# Mutating a nanobody against an HTH araC/xylS-type domain-containing protein

The target was an HTH araC/xylS-type domain-containing protein from unclassified Acidobacteriota.

Target sequence, possibly one domain of the protein: MKITDFIDNHPGKVDCNLDNICKQLGLALSGRQARRVFRRAMRIGFKEYLKKSRLAFAAEQLKKTTTVPIKAIAADAGYERTAEFGRSFKSLFLLSPTEFRAVWRQNKRAA

Starting nanobody (VHH), numbered sequentially along the chain: QVQLQESGGGLVQAGGSLRLSCAASGSTYSIEYMGWYRQAPGKEREQVAGITSDGGIYYADSVKGRFTISRDNDTVYLQMNSLKPEDTAVYYCAALLYDSRRGRFGDNYWGQGTQVTVSS

The two are predicted to dock like this:
């Protein structure tokens, strides 16, 4: 699906507004029509998909580096508030961002 | 699609030990992280311990030195020693998948829970 590929490429830079996304992709759909089509095709809503994509992007960044502050990773994933990022991240990935980074850091040393 | 089955809960006296097990089945994706969580009546669920597929380990401060997490493929264990009445809770297993098709973390799944009761 073109919309999911667009989101997953740079989720932190994707506008929440489906009207703008459709315009950028040259799709002849309103944002409301696109939201309805998206839910039918993906079985989850657009906003929930974007949230998961942003959090997955942040998780990969946390694995790559120990020196980039959590605040910066949250911002790059499209979160204005670090507290909201932390809660959302933990809800999806079962660990806080700090715990997540620590767990993967321990593993690299143990290997 | 993924099913988690906990076992090993029960009633034990303070100072005693229990070993919890959780087996995951039905996954077509790798399980990158498995963890134990607990919830006492009237309290929020809290993390107890977690382990990654690569052997990275986390413990909550309240259980360090008393609990040991281990993993064998898609089965995770929690050895609970020196149990205290404060450890009384429903213990839940959780798993976090890796979506290899997208190259990123995927969905999470939860077990039904197993009761642990520590009498004084």
């Amino acid at each position: 699906m073109k919309i999911t590929d667009f989101i997953d490429n740079h989720p932190g830079k994707v506008d929440c507004n489906l009207d703008n996304i459709c315009k950028q992709l040259g799709l002849a759909l309103s944002g409301r029509q696109a939201r309805r089509v998206f839910r039918r095709a993906m079985r989850i809503g657009f906003k929930e998909y974007l949230k998961k994509s942003r959090l997955a992007f942040a998780a990969e960044q946390l694995k790559k580096t120990t020196t980039v502050p959590i605040k910066a990773i949250a911002a790059d994933a499209g979160y204005e508030r670090t507290a909201e990022f932390g809660r959302s991240f933990k809800s999806l990935f079962l660990l806080s961002p700090t715990e997540f980074r620590a767990v993967w850091r321990q593993n690299k040393r143990a290997a | 699609q993924v099913q988690l089955q906990e076992s090993g809960g029960g009633l034990v006296q303070a100072g005693g030990s229990l070993r919890l097990s959780c087996a995951a089945s039905g996954s077509t994706y790798s399980i990158e992280y498995m963890g134990w969580y607990r919830q006492a009546p009237g309290k929020e669920r809290e993390q107890v311990a977690g382990i990654t597929s690569d052997g990275g380990i986390y413990y909550a401060d309240s259980v360090k030195g008393r609990f040991t997490i281990s993993r064998d493929n898609d089965t995770v264990y929690l050895q609970m020693n020196s149990l205290k009445p404060e450890d009384t809770a429903v213990y839940y297993c959780a798993a976090l998948l890796y979506d290899s098709r997208r190259g990123r973390f995927g969905d999470n799944y939860w077990g039904q829970g197993t009761q642990v009761t520590v009498s004084s």

Every structure and every effect on binding described here was computed by prediction, and none was measured.

## Trial 1: A95V

With Ala95 in CDR3 changed to valine, the nanobody was expected to bind about as well as the starting design. The starting design could not be placed on the target with confidence, so there were no old contacts to compare. In the mutant, Val95 only grazed the target's Leu94. Valine adds some hydrophobic bulk, but so light a contact probably buried too little surface to matter. The starting sequence remained the working design.

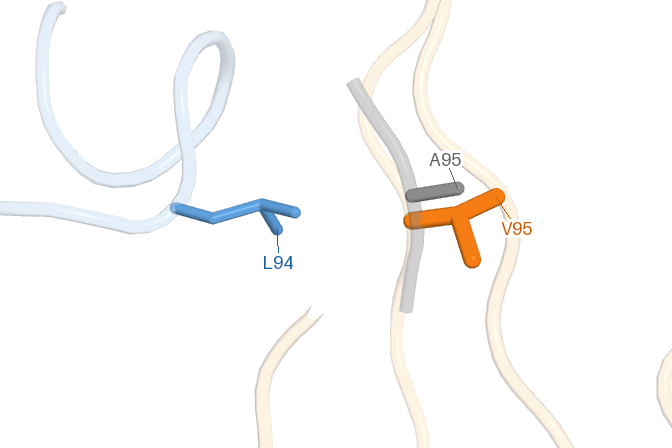
Close-up of A95V, with the old side chain in gray, the new one in orange and the target's Leu94 in blue. Dashes in these pictures mark polar contacts in a single prediction; some don't hold up in repeat predictions, and the text doesn't count them.

## Trial 2: G55Q

Replacing Gly55 in CDR2 with glutamine left the expected binding essentially unchanged. The mutation put a long polar side chain, able to donate and accept hydrogen bonds, where there had been none. Neither version settled into a reliable pose, however, so no contacts could explain the result. Gly55 was retained.

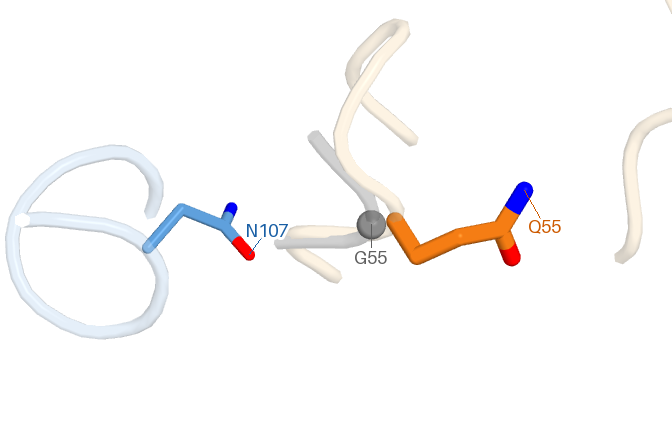
The G55Q mutation, shown with the target's Asn107.

## Trial 3: Y58W

Tyr58, also in CDR2, became tryptophan, and the mutant was expected to be neither a stronger nor a weaker binder. Tryptophan offers a broader aromatic face and gives up the tyrosine hydroxyl. With either ring, the nanobody's position on the target stayed uncertain, which left little to interpret. The working design kept its tyrosine.

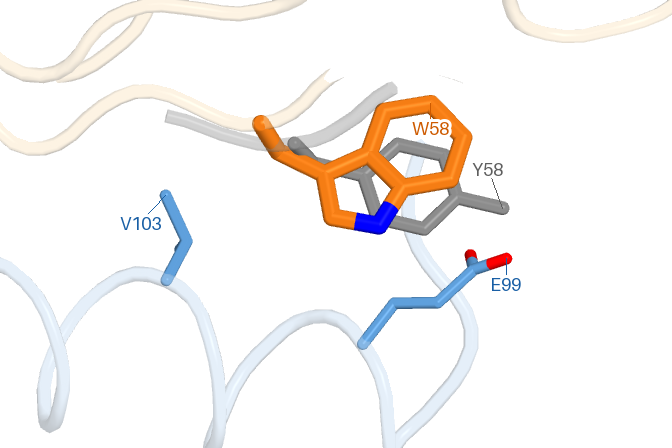
The Y58W mutation, shown with the target's Glu99 and Val103.

## Trial 4: R104Y

Exchanging Arg104 in CDR3 for tyrosine gave what was expected to be a stronger binder. The arginine version had no dependable pose, whereas the mutant could be placed on the target, with Tyr104 brushing the target's Lys52, Ser53 and Ala56.

Such faint contacts did not explain the gain by themselves. One possibility is that a positively charged arginine was unwelcome near the target's Lys52, while a neutral, less flexible aromatic side chain could rest beside that helix. R104Y entered the working design.

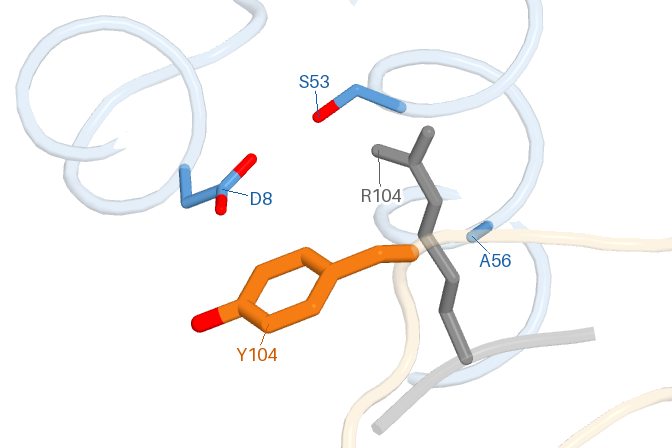
The R104Y mutation, with the old binder laid onto the new pose and the target's Asp8, Ser53 and Ala56 drawn.

## Trial 5: G106R

An arginine in place of Gly106 in CDR3 was expected to make the nanobody a stronger binder than the working design. Gly106 had formed a hydrogen bond from its backbone to the target's Lys52. Arg106 preserved that bond and added packing against the target's Leu92 and Phe93.

Arginine's charged tip sits at the end of a hydrocarbon stalk, which can lie against hydrophobic residues like these. There were apparent costs: the new charge came close to the target's Lys63, also positive, and the binder's Asp54 lost its hydrogen bond to the target's Asn107. The added packing, perhaps helped by a less flexible loop, seems to have outweighed them. G106R was carried forward alongside R104Y.

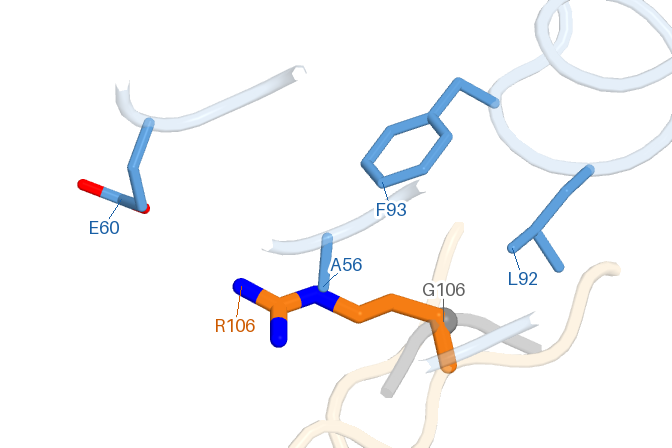
The G106R mutation, shown with the target's Ala56, Glu60, Leu92 and Phe93.

## Trial 6: N108V

When Asn108 in CDR3 was mutated to valine, the result was expected to be a far weaker binder. Asn108 had hydrogen-bonded to the backbone of the target's Ser91 and Leu92 and rested against its Leu94. With valine, the complex no longer had a trustworthy arrangement.

Valine's side chain cannot form those hydrogen bonds, and its branching close to the main chain may also have disfavored the local shape of the loop. This trial could not separate the two explanations. The mutation was discarded.

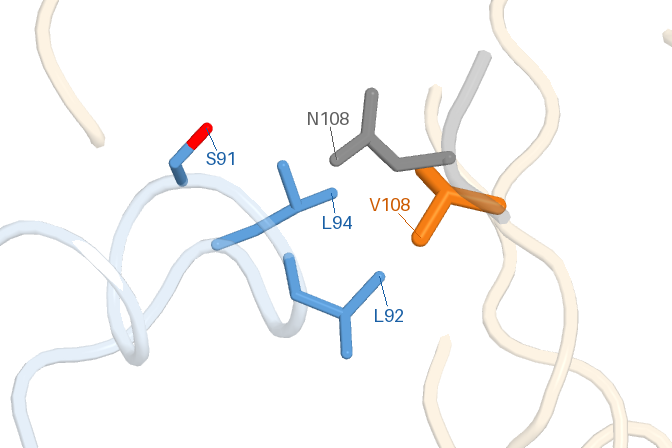
The N108V mutation, shown with the target's Ser91, Leu92 and Leu94.

## Trial 7: Y33V

Shrinking Tyr33 in CDR1 to valine was expected to produce a much weaker binder. The tyrosine had lain against Leu94 and Leu95, neighbors in a loop of the target, and without it the nanobody could not be positioned reliably. Valine is hydrophobic too, but much shorter, so the ring's reach and breadth were probably what suited these leucines. Tyr33 stayed in the working design.

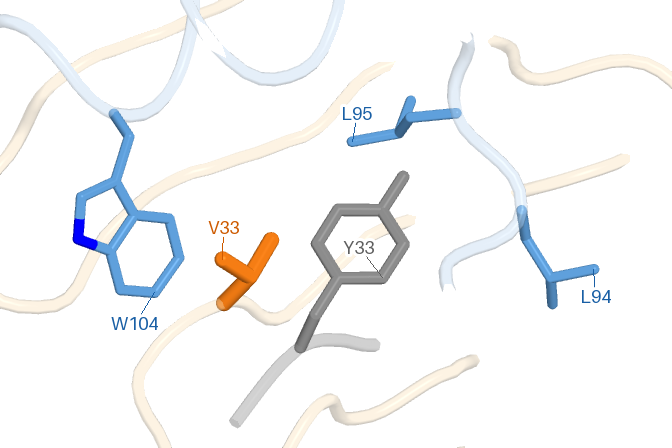
The Y33V mutation, shown with the target's Leu94, Leu95 and Trp104.

## Trial 8: I57Q

Glutamine at position 57 of CDR2, in place of isoleucine, made no appreciable difference to the expected binding. Ile57 had used its backbone to hydrogen-bond with the target's Gln106, and Gln57 did the same. A main-chain contact can survive a change of side chain, which likely explains why going from hydrophobic to polar mattered so little. The mutation was not adopted.

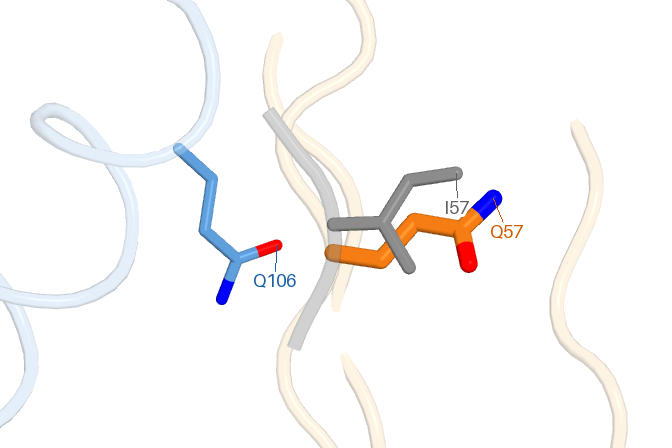
The I57Q mutation, shown with the target's Gln106.

## Trial 9: Y104R

Returning Tyr104 in CDR3 to its original arginine, now with Arg106 present, was expected to yield a far weaker binder. In the working design, Tyr104 had packed against the target's Asp8 and Ala56. After the reversion, no convincing pose remained.

This agreed with trial 4 and showed that Arg106 could not stand in for the tyrosine. Although the target's Asp8 offered a negative charge nearby, the predictions again preferred the neutral ring, perhaps for its shape or because the target's Lys52 was also in the neighborhood. Tyr104 was kept.

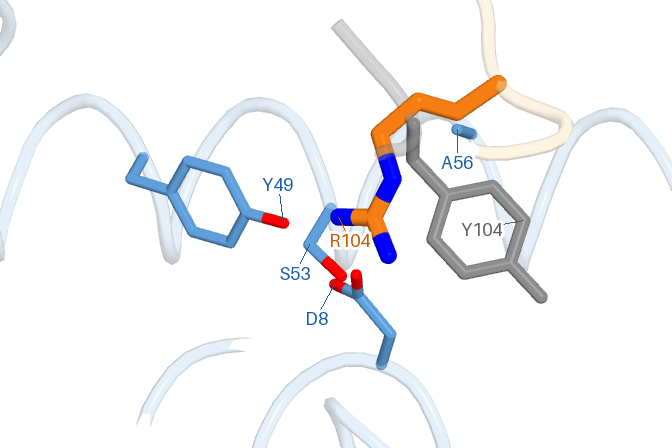
The Y104R mutation, with the variant laid onto the earlier design's pose and the target's Asp8, Tyr49, Ser53 and Ala56 drawn.

## Trial 10: F105W

Enlarging Phe105 in CDR3 to tryptophan gave a design expected to be a weaker binder. Phe105 had sat against the target's Ile44 and Lys52, but Trp105 lay elsewhere, among the target's Ala56, Phe93, Phe100 and Trp104. Meanwhile the binder's Tyr104 lost its packing with the target's Asp8 and Ala56, and the binder's Arg106 lost its backbone hydrogen bond to the target's Lys52.

The larger ring apparently found hydrophobic partners at the expense of its neighbors in the loop. A mutated residue can look well packed while the interface as a whole suffers. The working design retained Phe105.

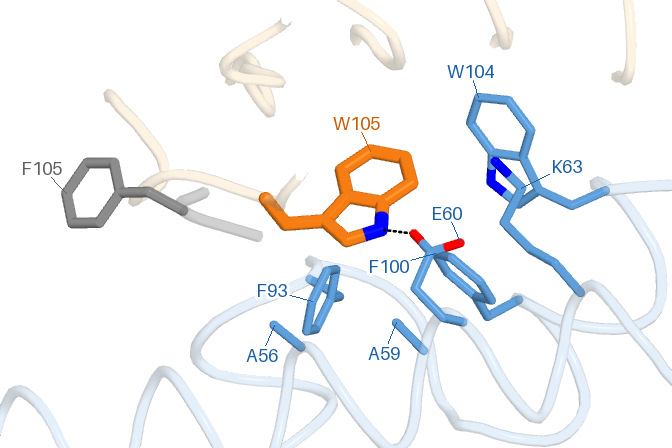
The F105W mutation, with the old binder laid onto the new pose and target residues including Ala56, Phe93, Phe100 and Trp104 drawn.

## Trial 11: G55T

A threonine replacing Gly55 in CDR2 was expected to leave binding about where it was. The glycine had made only glancing contact with the target's Asn107, and Thr55 found no consistent partner on the target. Together with the neutral result for glutamine, this suggested a position at the margin of the interface, with little to gain or lose. Gly55 again stayed.

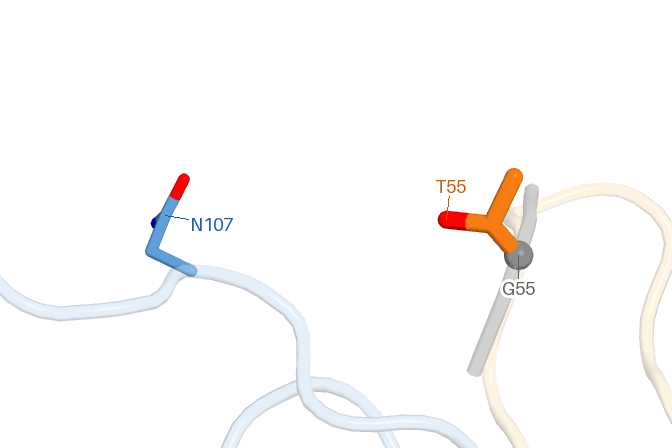
The G55T mutation, shown with the target's Asn107.

## Trial 12: N108P

With proline substituted for Asn108 in CDR3, the nanobody was expected to be a far stronger binder. Pro108 gave up the asparagine's hydrogen bonds to the backbone of the target's Ser91 and Leu92, and packed against the target's Leu92 and Leu94.

Contacts shifted elsewhere too. The binder's Asp54 regained its hydrogen bond to the target's Asn107, and the binder's Arg102 came to lie against the target's Arg43 despite their like charges. The binder's Thr52 lost its packing with the target's Val103, as did the binder's Tyr104 with the target's Asp8 and Ala56.

This result changed the reading of trial 6. Valine and proline both lack asparagine's side-chain amide, and both are nonpolar, so neither lost hydrogen bonds nor hydrophobicity alone could account for their opposite outcomes. Proline's ring restricts the backbone, and it plausibly held CDR3 in a shape that fitted the target. N108P joined R104Y and G106R in the working design.

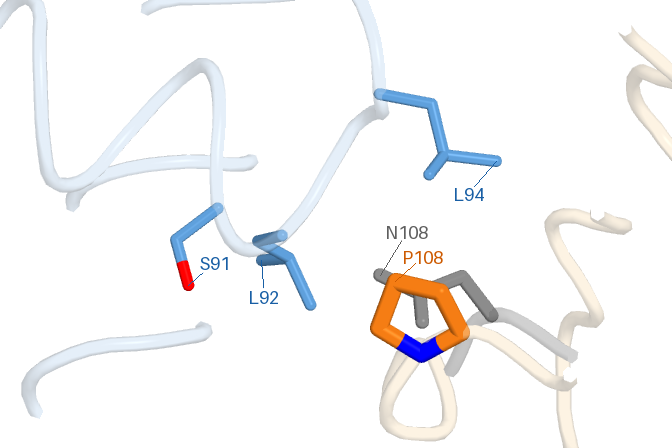
The N108P mutation, shown with the target's Ser91, Leu92 and Leu94.

## Trial 13: I57T

Changing Ile57 in CDR2 to threonine gave a binder expected to be on a par with the new working design. The backbone hydrogen bond to the target's Gln106 was present before and after. Threonine is branched like isoleucine but smaller and more polar, and the contact seemed indifferent to those properties. Ile57 was left in place.

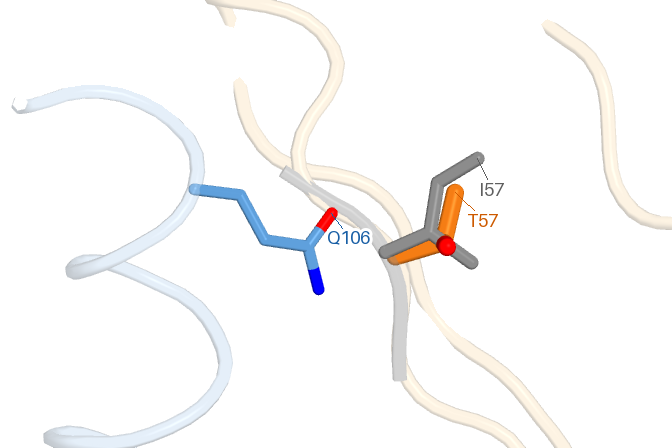
The I57T mutation, shown with the target's Gln106.

## Trial 14: F105V

A much weaker binder was expected when Phe105 in CDR3 was cut down to valine. In the working design containing Pro108, Phe105 had packed against the target's Ala56, Leu92 and Phe93, with its backbone hydrogen-bonded to the target's Lys52. Val105 held on to Leu92 and Phe93 but lost both Ala56 and the hydrogen bond. The binder's Arg102 also parted from the target's Met42 and Arg43, while the binder's Thr52 regained contact with the target's Val103.

Valine was probably too short to span this patch. Tryptophan had also fared worse, though in an earlier working design, so phenylalanine appeared to be the best fit of the sizes tried. It was retained.

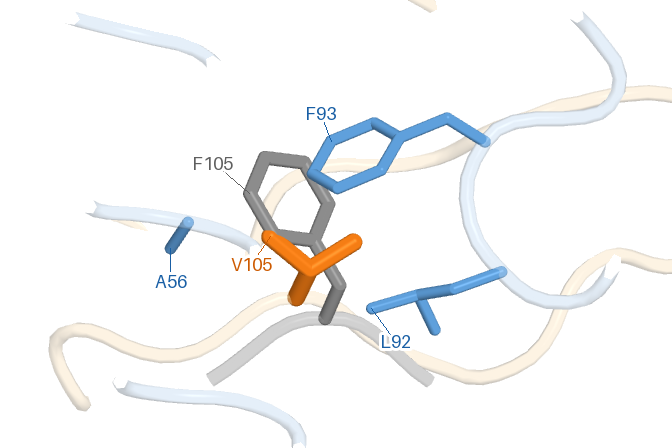
The F105V mutation, shown with the target's Ala56, Leu92 and Phe93.

## Trial 15: I57V

Trimming Ile57 in CDR2 to valine brought no real change in expected binding. Once more, the backbone hydrogen bond to the target's Gln106 persisted. Glutamine, threonine and valine had all behaved like isoleucine, supporting the inference that this position contributed chiefly through its main chain. The working design was unchanged.

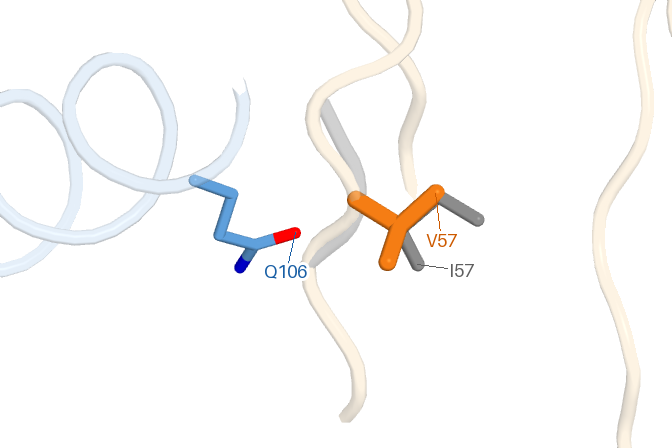
The I57V mutation, shown with the target's Gln106.

## Trial 16: P108R

Swapping Pro108 in CDR3 for arginine was expected to make a far weaker binder. The proline had nestled against the target's Leu92 and Leu94, whereas the mutant could not be placed with any certainty. Arginine removed the backbone constraint and brought a long, charged side chain to a hydrophobic spot, and either change could have been responsible. Pro108 was kept.

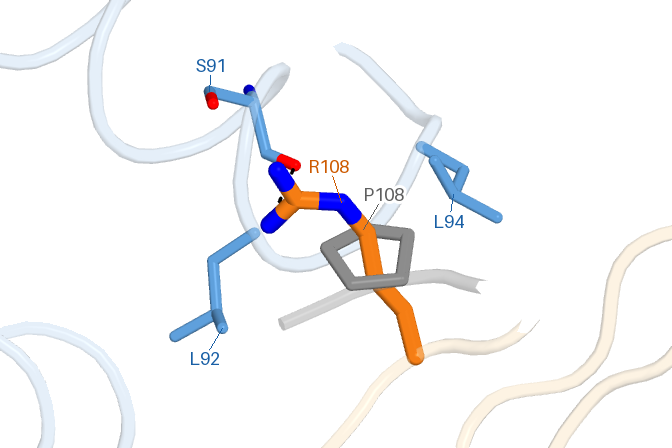
The P108R mutation, shown with the target's Ser91, Leu92 and Leu94.

## The final design: R104Y, G106R and N108P

The best design overall carried R104Y, G106R and N108P, all in CDR3. It was expected to be a far stronger binder than the starting nanobody, although its interface was predicted with only moderate confidence.

Final sequence: QVQLQESGGGLVQAGGSLRLSCAASGSTYSIEYMGWYRQAPGKEREQVAGITSDGGIYYADSVKGRFTISRDNDTVYLQMNSLKPEDTAVYYCAALLYDSRRGYFRDPYWGQGTQVTVSS

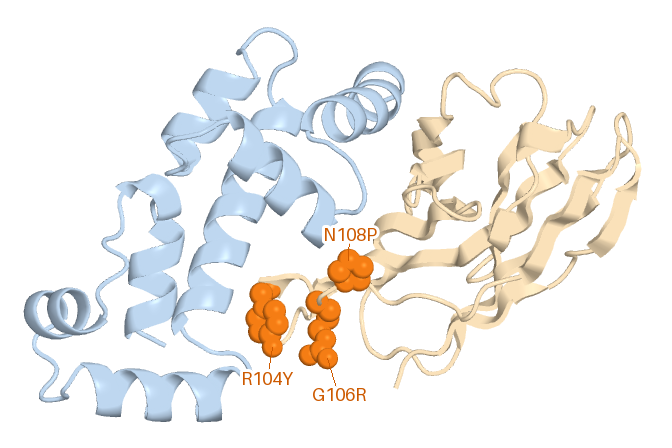
The whole final complex, with the target in pale blue, the binder in pale orange and the side chains changed by R104Y, G106R and N108P as orange spheres.

## What this target wants from a binder

The predictions favored a binder that covered the target's hydrophobic stretch from Leu92 to Leu95. The target's Leu94 was central, surrounded by the binder's Tyr33, Ala94 and Pro108 and by its framework residues Tyr37 and Trp110. The binder's Tyr37 and Gln47 also hydrogen-bonded to that leucine's backbone, and the binder's Leu96 lay against the target's Phe93. Of these binder positions, only 33 and 108 were mutated. An aromatic ring was preferred to valine at 33, and proline was preferred to every alternative tried at 108.

Elsewhere in CDR3, the predictions favored tyrosine at 104 and phenylalanine at 105. In the final model, Tyr104 packed against the target's Met42, Ile44, Tyr49 and Lys52 and hydrogen-bonded to the Met42 backbone, while Phe105 reached from the target's Ala56 to its Leu92 and Phe93. The binder's Asp107, never mutated, formed a salt bridge with the target's Lys52 but also sat near the like charge of its Glu48. Arginine was favored over glycine at binder position 106, though it was not among the final contacts and its role there remained unclear.

CDR2 met the target's helix from Glu99 to Asn107 through Thr52, Asp54, Tyr58 and the backbone of Ile57. The side chains tried at binder positions 55 and 57 offered no predicted gain.

The changes to avoid in the binder, according to the predictions, were valine at 33, arginine at 104, valine or tryptophan at 105, and valine or arginine at 108. They favored suitably sized aromatic rings against the target's hydrophobic patches, with a compact proline beside its Leu92 and Leu94.